The target is a DUF1284 domain-containing protein from an uncultured Tateyamaria species.

Target sequence: MTVRLRAHHLLCVLTYVGKGYNSDFVFNLDGIASRLSDGEDVQIVEGPDDICAPLLERGDGHCLADRVRWRDRIAQGQVASALGCPVATGDTLTLGAVRLANLRSAYTTQRVSGACGGCQWRSLCATVAENGYRDVRLIAKSSTPTKCWET

Starting binder: SNENEDYEEYYGYFEEWAREFMREELGIDASEMSDFDITELVLDEMDDDEFAAFERFFKRKVRELRQ

All structures and outcomes here are computed predictions, and none has been checked by experiment.

## Trial 1: Glu8Asp and Phe36His

The binder's Glu8 forms a salt bridge with target Arg73, and its Phe36 rests against target Gln110, Val112, Ser113 and Arg122. Where does Glu8Asp with Phe36His land relative to the starting binder? On par in predicted binding, so the start remains the working design. Asp8 keeps the bridge and His36 still meets Ser113 and Arg122, which may be enough.

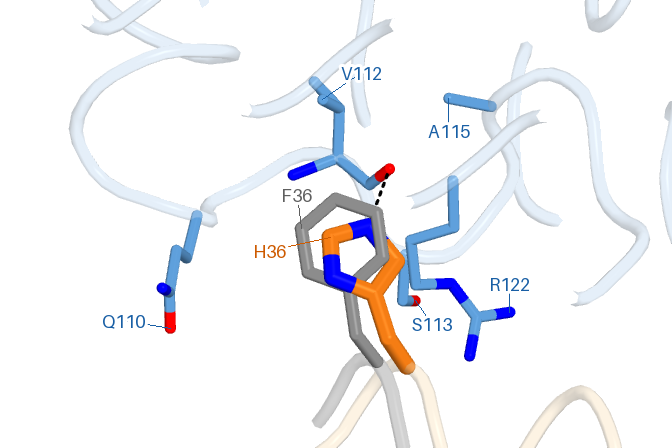
Phe36His beside target Gln110, Val112, Ser113 and Arg122, with the old side chain gray, the new one orange and target residues blue. Each close-up shows one of several predicted models, with close polar atoms joined by dashes; the description keeps to bonds found in a majority of the models.

## Trial 2: Val42Ala and Phe58Gln

Val42 hydrogen-bonds through the backbone to target Arg67, while Phe58 lies against target Trp70. Does predicted binding rise after Val42Ala and Phe58Gln? No, it falls sharply, and the variant cannot be placed reliably. Alanine retains the backbone, so lost nonpolar bulk at either position is the likelier cause.

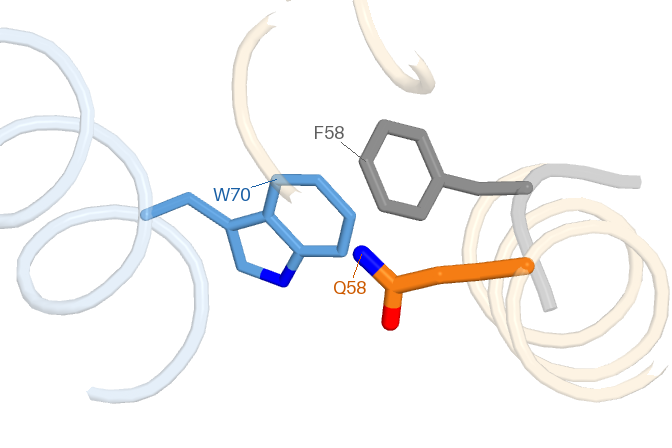
Phe58Gln near target Trp70, with the variant overlaid on the earlier pose.

## Trial 3: Tyr11Phe and Glu40Asp

Tyr11, in the first helix, touches target Trp70, Arg73 and Ile74; Glu40, in the second, pairs with target Arg122. Do Tyr11Phe and Glu40Asp bring about stronger binding? Yes, stronger binding is predicted, and both enter the working design. Phe11 keeps the same neighbors without the hydroxyl, and Asp40 bridges target Arg71 as well as Arg122, though the binder's Asp37 lets go of Arg122. The shorter acid may sit better between the arginines, but either mutation could be responsible.

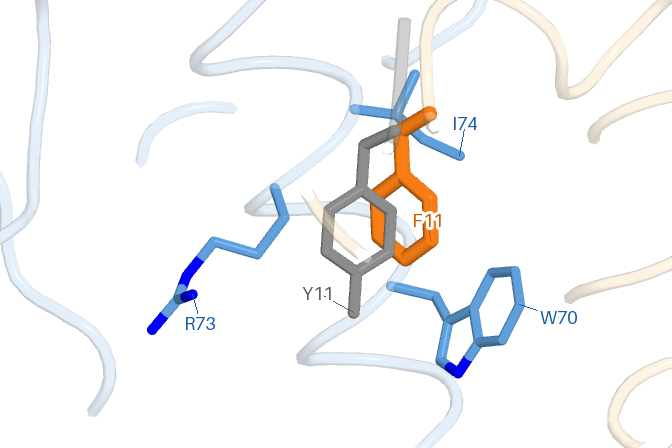
Tyr11Phe among target Trp70, Arg73 and Ile74.

## Trial 4: Phe51Gln and Phe54Asp

In the third helix, Phe51 and Phe54 both contact target Trp70, and Phe51 also meets target Arg67. Where does Phe51Gln with Phe54Asp land? Far below the working design in predicted binding, with no trustworthy placement. Polar side chains are probably poor substitutes for rings against the tryptophan's broad face.

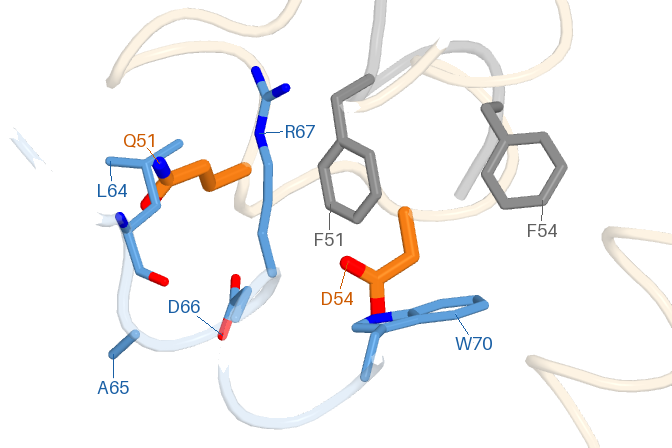
Phe51Gln and Phe54Asp near target Arg67 and Trp70, with the variant overlaid on the earlier pose.

## Trial 5: Leu43Met and Asp47Asn

Leu43 nestles against target Trp70 and Arg71, and the loop residue Asp47 makes a backbone hydrogen bond to target Arg67. Does predicted binding rise with Leu43Met and Asp47Asn? No, it falls. Met43 adds Arg67 to its neighbors and Asn47 keeps the bond, while the binder's Glu8 loses a bridge to target Arg69. These modest changes leave the cause unclear.

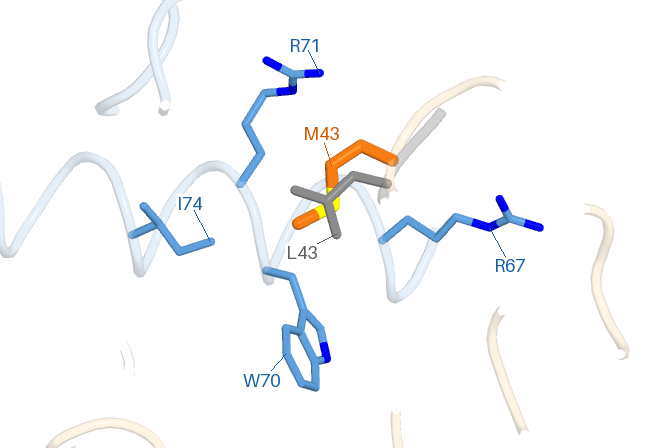
Leu43Met among target Arg67, Trp70, Arg71 and Ile74.

## Trial 6: Glu8Asp and Phe58Ile

Glu8 now bridges target Arg69 and Arg73, and Phe58 borders target Trp70. Do Glu8Asp and Phe58Ile strengthen binding? No, it is predicted to weaken greatly. Asp8 holds no lasting contact, and although Ile58 reaches Trp70, the binder's Phe11 and Phe54 lose it. Since Glu8Asp was tolerated in trial 1, a disturbed aromatic cluster is plausible, though the background differs.

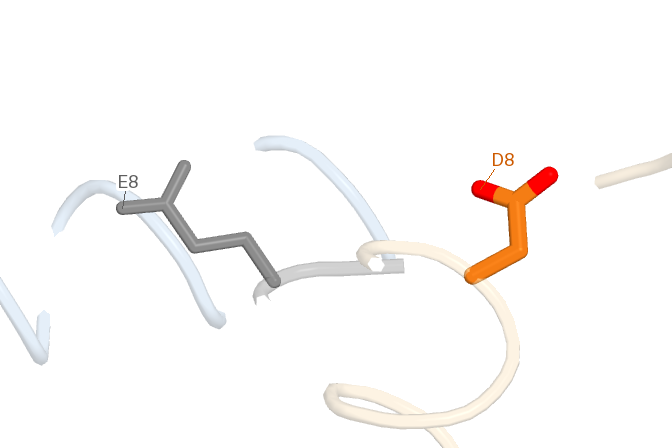
Glu8Asp, with the old binder overlaid on the new pose and no target residue near enough to draw.

## Trial 7: Phe36Trp and Asp44Gly

Phe36 now touches target Tyr107, Gln110, Val112, Ser113 and Arg122, while Asp44 pairs with target Arg71. Where does Phe36Trp with Asp44Gly land? Far below the working design, by prediction. Trp36 misses Tyr107 and Val112, Gly44 only grazes the target, and the binder's Asp40 also loses Arg71. Leaving that arginine without its acids probably hurts, and glycine may loosen the helix.

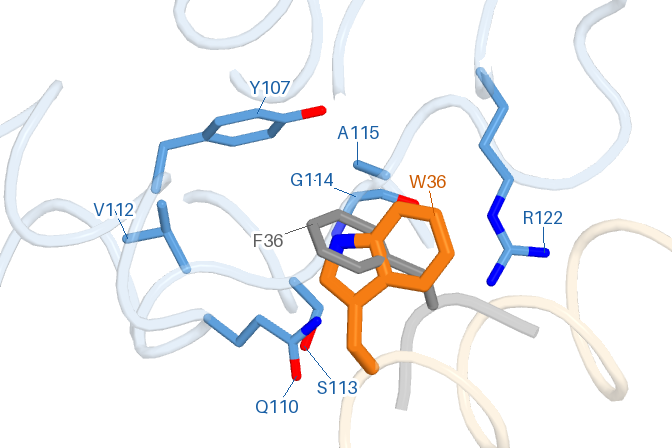
Phe36Trp beside target Tyr107, Gln110, Val112, Ser113 and Arg122.

## Trial 8: Asp40Tyr and Asp48Trp

Asp40 bridges target Arg71 and Arg122, and Asp48 bridges target Arg67. Does predicted binding rise after Asp40Tyr and Asp48Trp? No, it drops steeply. Tyr40 leans on target Gly117 and Arg122, while Trp48 just brushes target Asp66 and Arg67. Bulk apparently cannot replace negative charge facing these arginines.

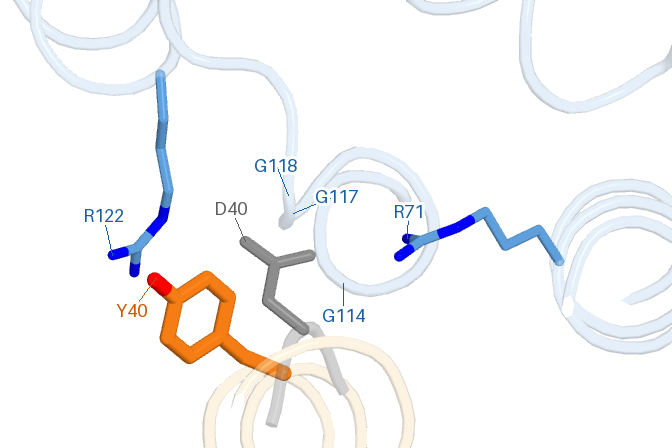
Asp40Tyr near target Arg71, Gly117 and Arg122.

## Trial 9: Phe36Met and Phe51Tyr

Phe36 occupies the patch around target Val112, and Phe51 contacts target Arg67 and Trp70. Do Phe36Met and Phe51Tyr bring about stronger binding? No, much weaker binding is predicted, and no dependable pose emerges. Losing a flat ring at 36 or burying a hydroxyl at 51 could each be costly.

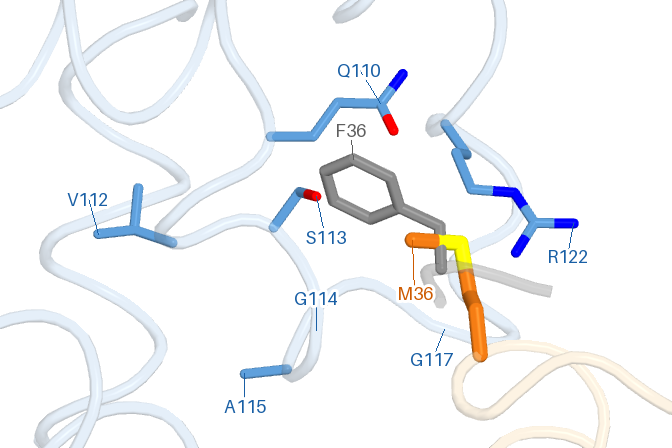
Phe36Met near target Gln110, Val112, Ser113 and Arg122.

## Trial 10: Leu43Tyr and Asp47Phe

Leu43 sits against target Trp70 and Arg71, with Asp47 bonded through the backbone to target Arg67. Where does Leu43Tyr with Asp47Phe land? Far below the working design in predicted binding, with its position on the target uncertain. Tyrosine may overfill leucine's space, though the loop mutation may contribute.

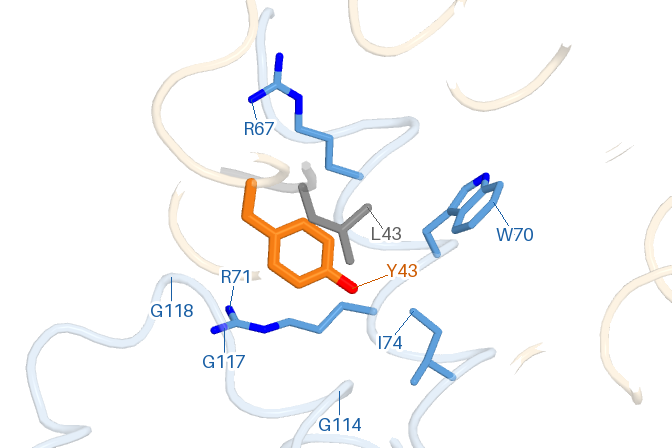
Leu43Tyr among target Arg67, Trp70, Arg71 and Ile74.

## Trial 11: Met46Asp and Asp47Leu

Both Met46 and Asp47 make backbone hydrogen bonds to target Arg67. Does predicted binding rise with Met46Asp and Asp47Leu? No, it falls, and the binder shifts. Asp46 has no persistent partner, and Leu47 only skims Arg67. The new side chains may reshape the loop and turn its backbone away.

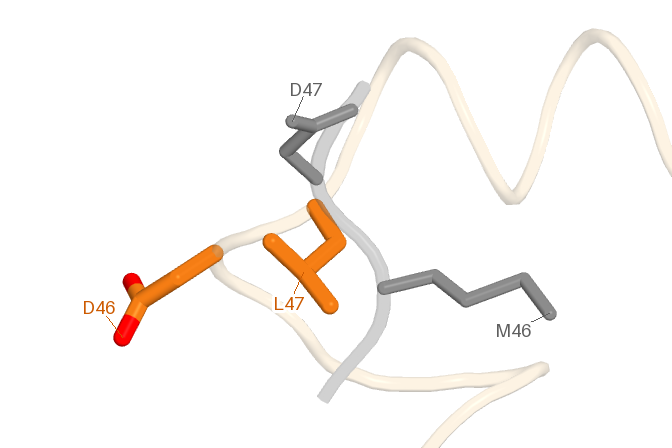
Met46Asp and Asp47Leu, with the old binder overlaid on the new pose and no target residue near enough to draw.

## Trial 12: Glu5Asp and Thr39Val

Glu5 pairs with target Arg69, and Thr39 touches and hydrogen-bonds to target Ser113. Do Glu5Asp and Thr39Val strengthen binding? No, predicted binding about matches the working design, which stays unchanged. Asp5 loses the bridge, and Val39 touches Ser113 without a hydroxyl to bond with, so both polar links seem dispensable.

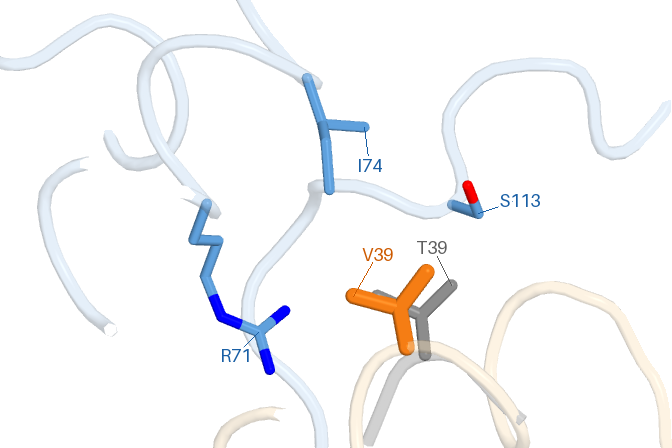
Thr39Val near target Arg71, Ile74 and Ser113.

## Trial 13: Met46Phe and Asp47Thr

Met46 and Asp47 hold target Arg67 through the backbone. Where does Met46Phe with Asp47Thr land? On par in predicted binding, and neither mutation is kept. Both new residues preserve the hydrogen bonds. Set beside trial 11, this suggests that side chains can vary here provided the loop keeps its shape.

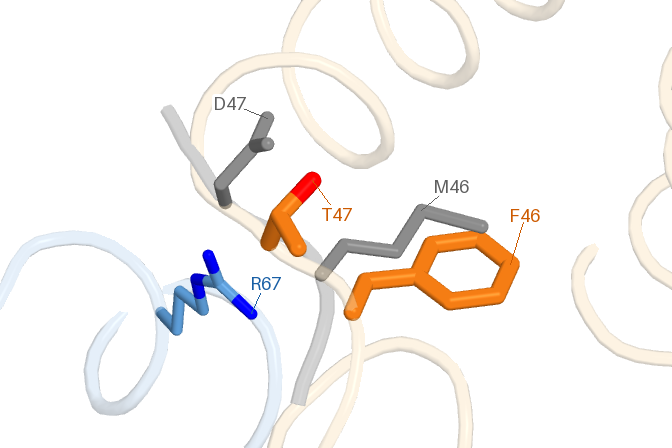
Met46Phe and Asp47Thr beside target Arg67.

## Trial 14: Asp44Gly and Phe54Trp

Asp44 bridges target Arg71, and Phe54 flanks target Trp70. Does predicted binding rise after Asp44Gly and Phe54Trp? No, it falls a long way. Trp54 still meets Trp70, but Gly44 loses the bridge and merely brushes target Arg67 and Gly118. The parallel with trial 7 points toward Asp44Gly, although it is never tried alone.

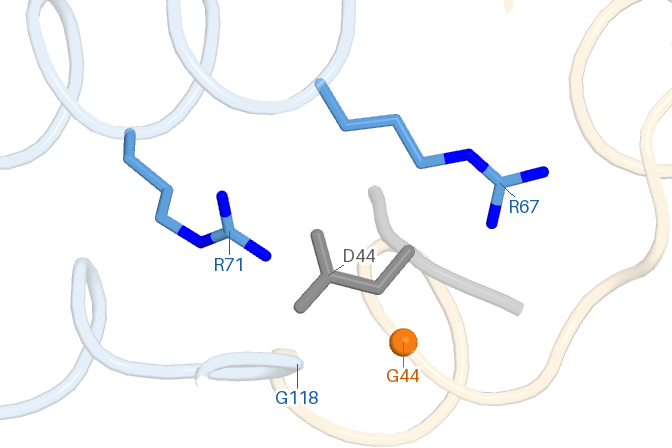
Asp44Gly near target Arg67, Arg71 and Gly118.

## Trial 15: Glu8Asn and Lys59Phe

Glu8 bridges target Arg69 and Arg73, whereas Lys59, in the third helix, has no regular target contact. Do Glu8Asn and Lys59Phe bring about stronger binding? Yes, stronger binding is predicted, and both join the working design. Asn8 trades the bridges for a hydrogen bond to Arg73, and Phe59 reaches target Trp70. Another ring around the tryptophan plausibly helps, but the mutations' effects cannot be separated.

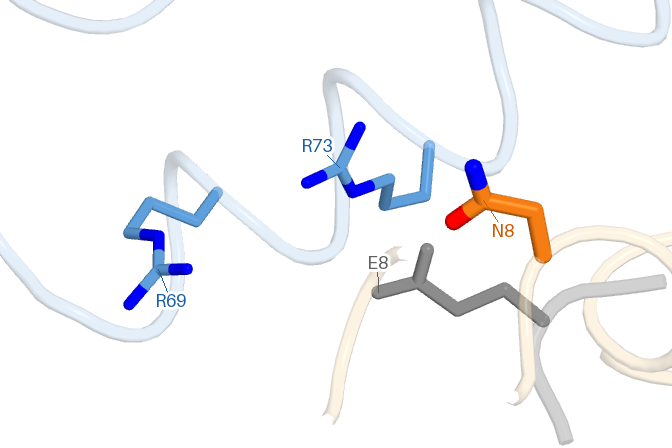
Glu8Asn near target Arg69 and Arg73.

## Trial 16: Asn8Gln and Leu43Val

Asn8 hydrogen-bonds to target Arg73, and Leu43 contacts target Trp70 and Arg71. Where does Asn8Gln with Leu43Val land? Below the working design in predicted binding. Gln8 bonds to the backbone of Arg73 and touches target Gln76, while Val43 meets only target Arg67. Valine may be too short to fill leucine's place.

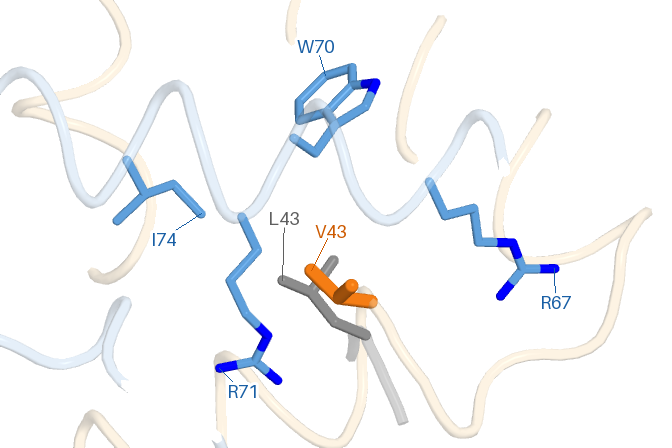
Leu43Val among target Arg67, Trp70, Arg71 and Ile74.

## Trial 17: Phe36Leu and Glu55Lys

Phe36 spans the patch from target Tyr107 to Arg122, and Glu55 lies against target Trp70. Does predicted binding rise with Phe36Leu and Glu55Lys? No, it falls. Lys55 keeps Trp70 and gains a bridge to target Asp66, but Leu36 retains only target Ser113 and Arg122. Histidine managed with those same partners in trial 1, so ring shape may matter, or the lysine may be unwelcome near so many arginines.

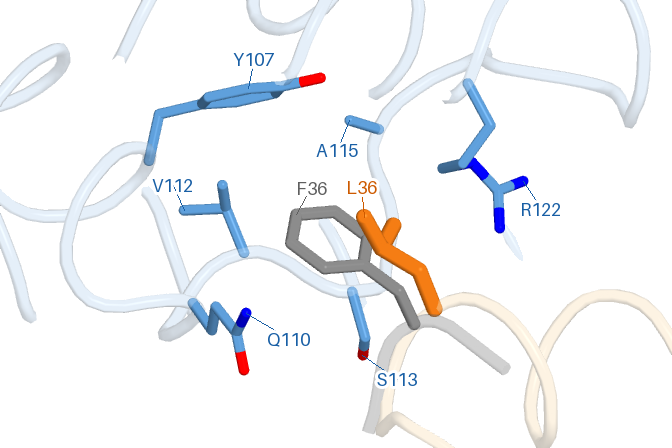
Phe36Leu beside target Tyr107, Gln110, Val112, Ser113 and Arg122.

## What the target wants

The best design overall comes from trial 15 and carries Glu8Asn, Tyr11Phe, Glu40Asp and Lys59Phe. It is predicted to bind better than the start, with a confidently modelled interface.

Final binder: SNENEDYNEYFGYFEEWAREFMREELGIDASEMSDFDITDLVLDEMDDDEFAAFERFFFRKVRELRQ

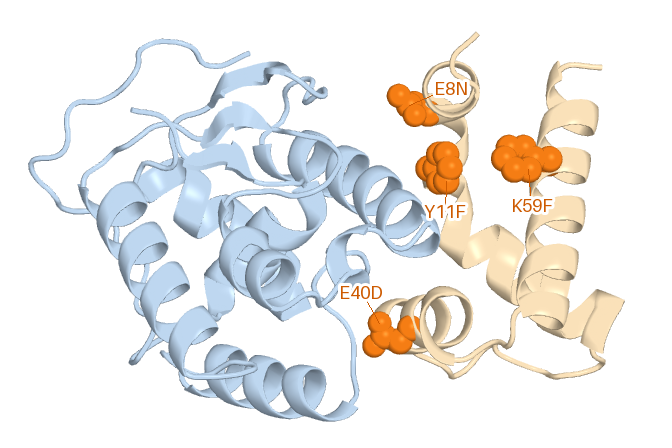
The final complex, with the target pale blue, the binder pale orange and side chains that differ from the start as orange spheres.

The predictions favor an aromatic cradle for target Trp70, built from phenylalanines at binder positions 11, 14, 51, 54, 58 and 59 and completed by leucine at 43. They also favor acids facing the target's arginines: Asp40 for Arg71 and Arg122, Asp44 for Arg71, and Asp48 for Arg67. The binder's backbone at 42, 46 and 47 should stay placed to hydrogen-bond with Arg67.

At binder position 36, a modest ring appears to suit the patch around target Ser113, which the binder's Glu15 also hydrogen-bonds, along with target Gln78. Position 8 can be neutral and polar, and positions 5 and 39 seem forgiving.

Because the mutations come in pairs, individual blame remains tentative. Still, the predictions weigh against polar replacements in the cradle, resizing Leu43, exchanging the central acids for glycine or large rings, and loop changes that release target Arg67.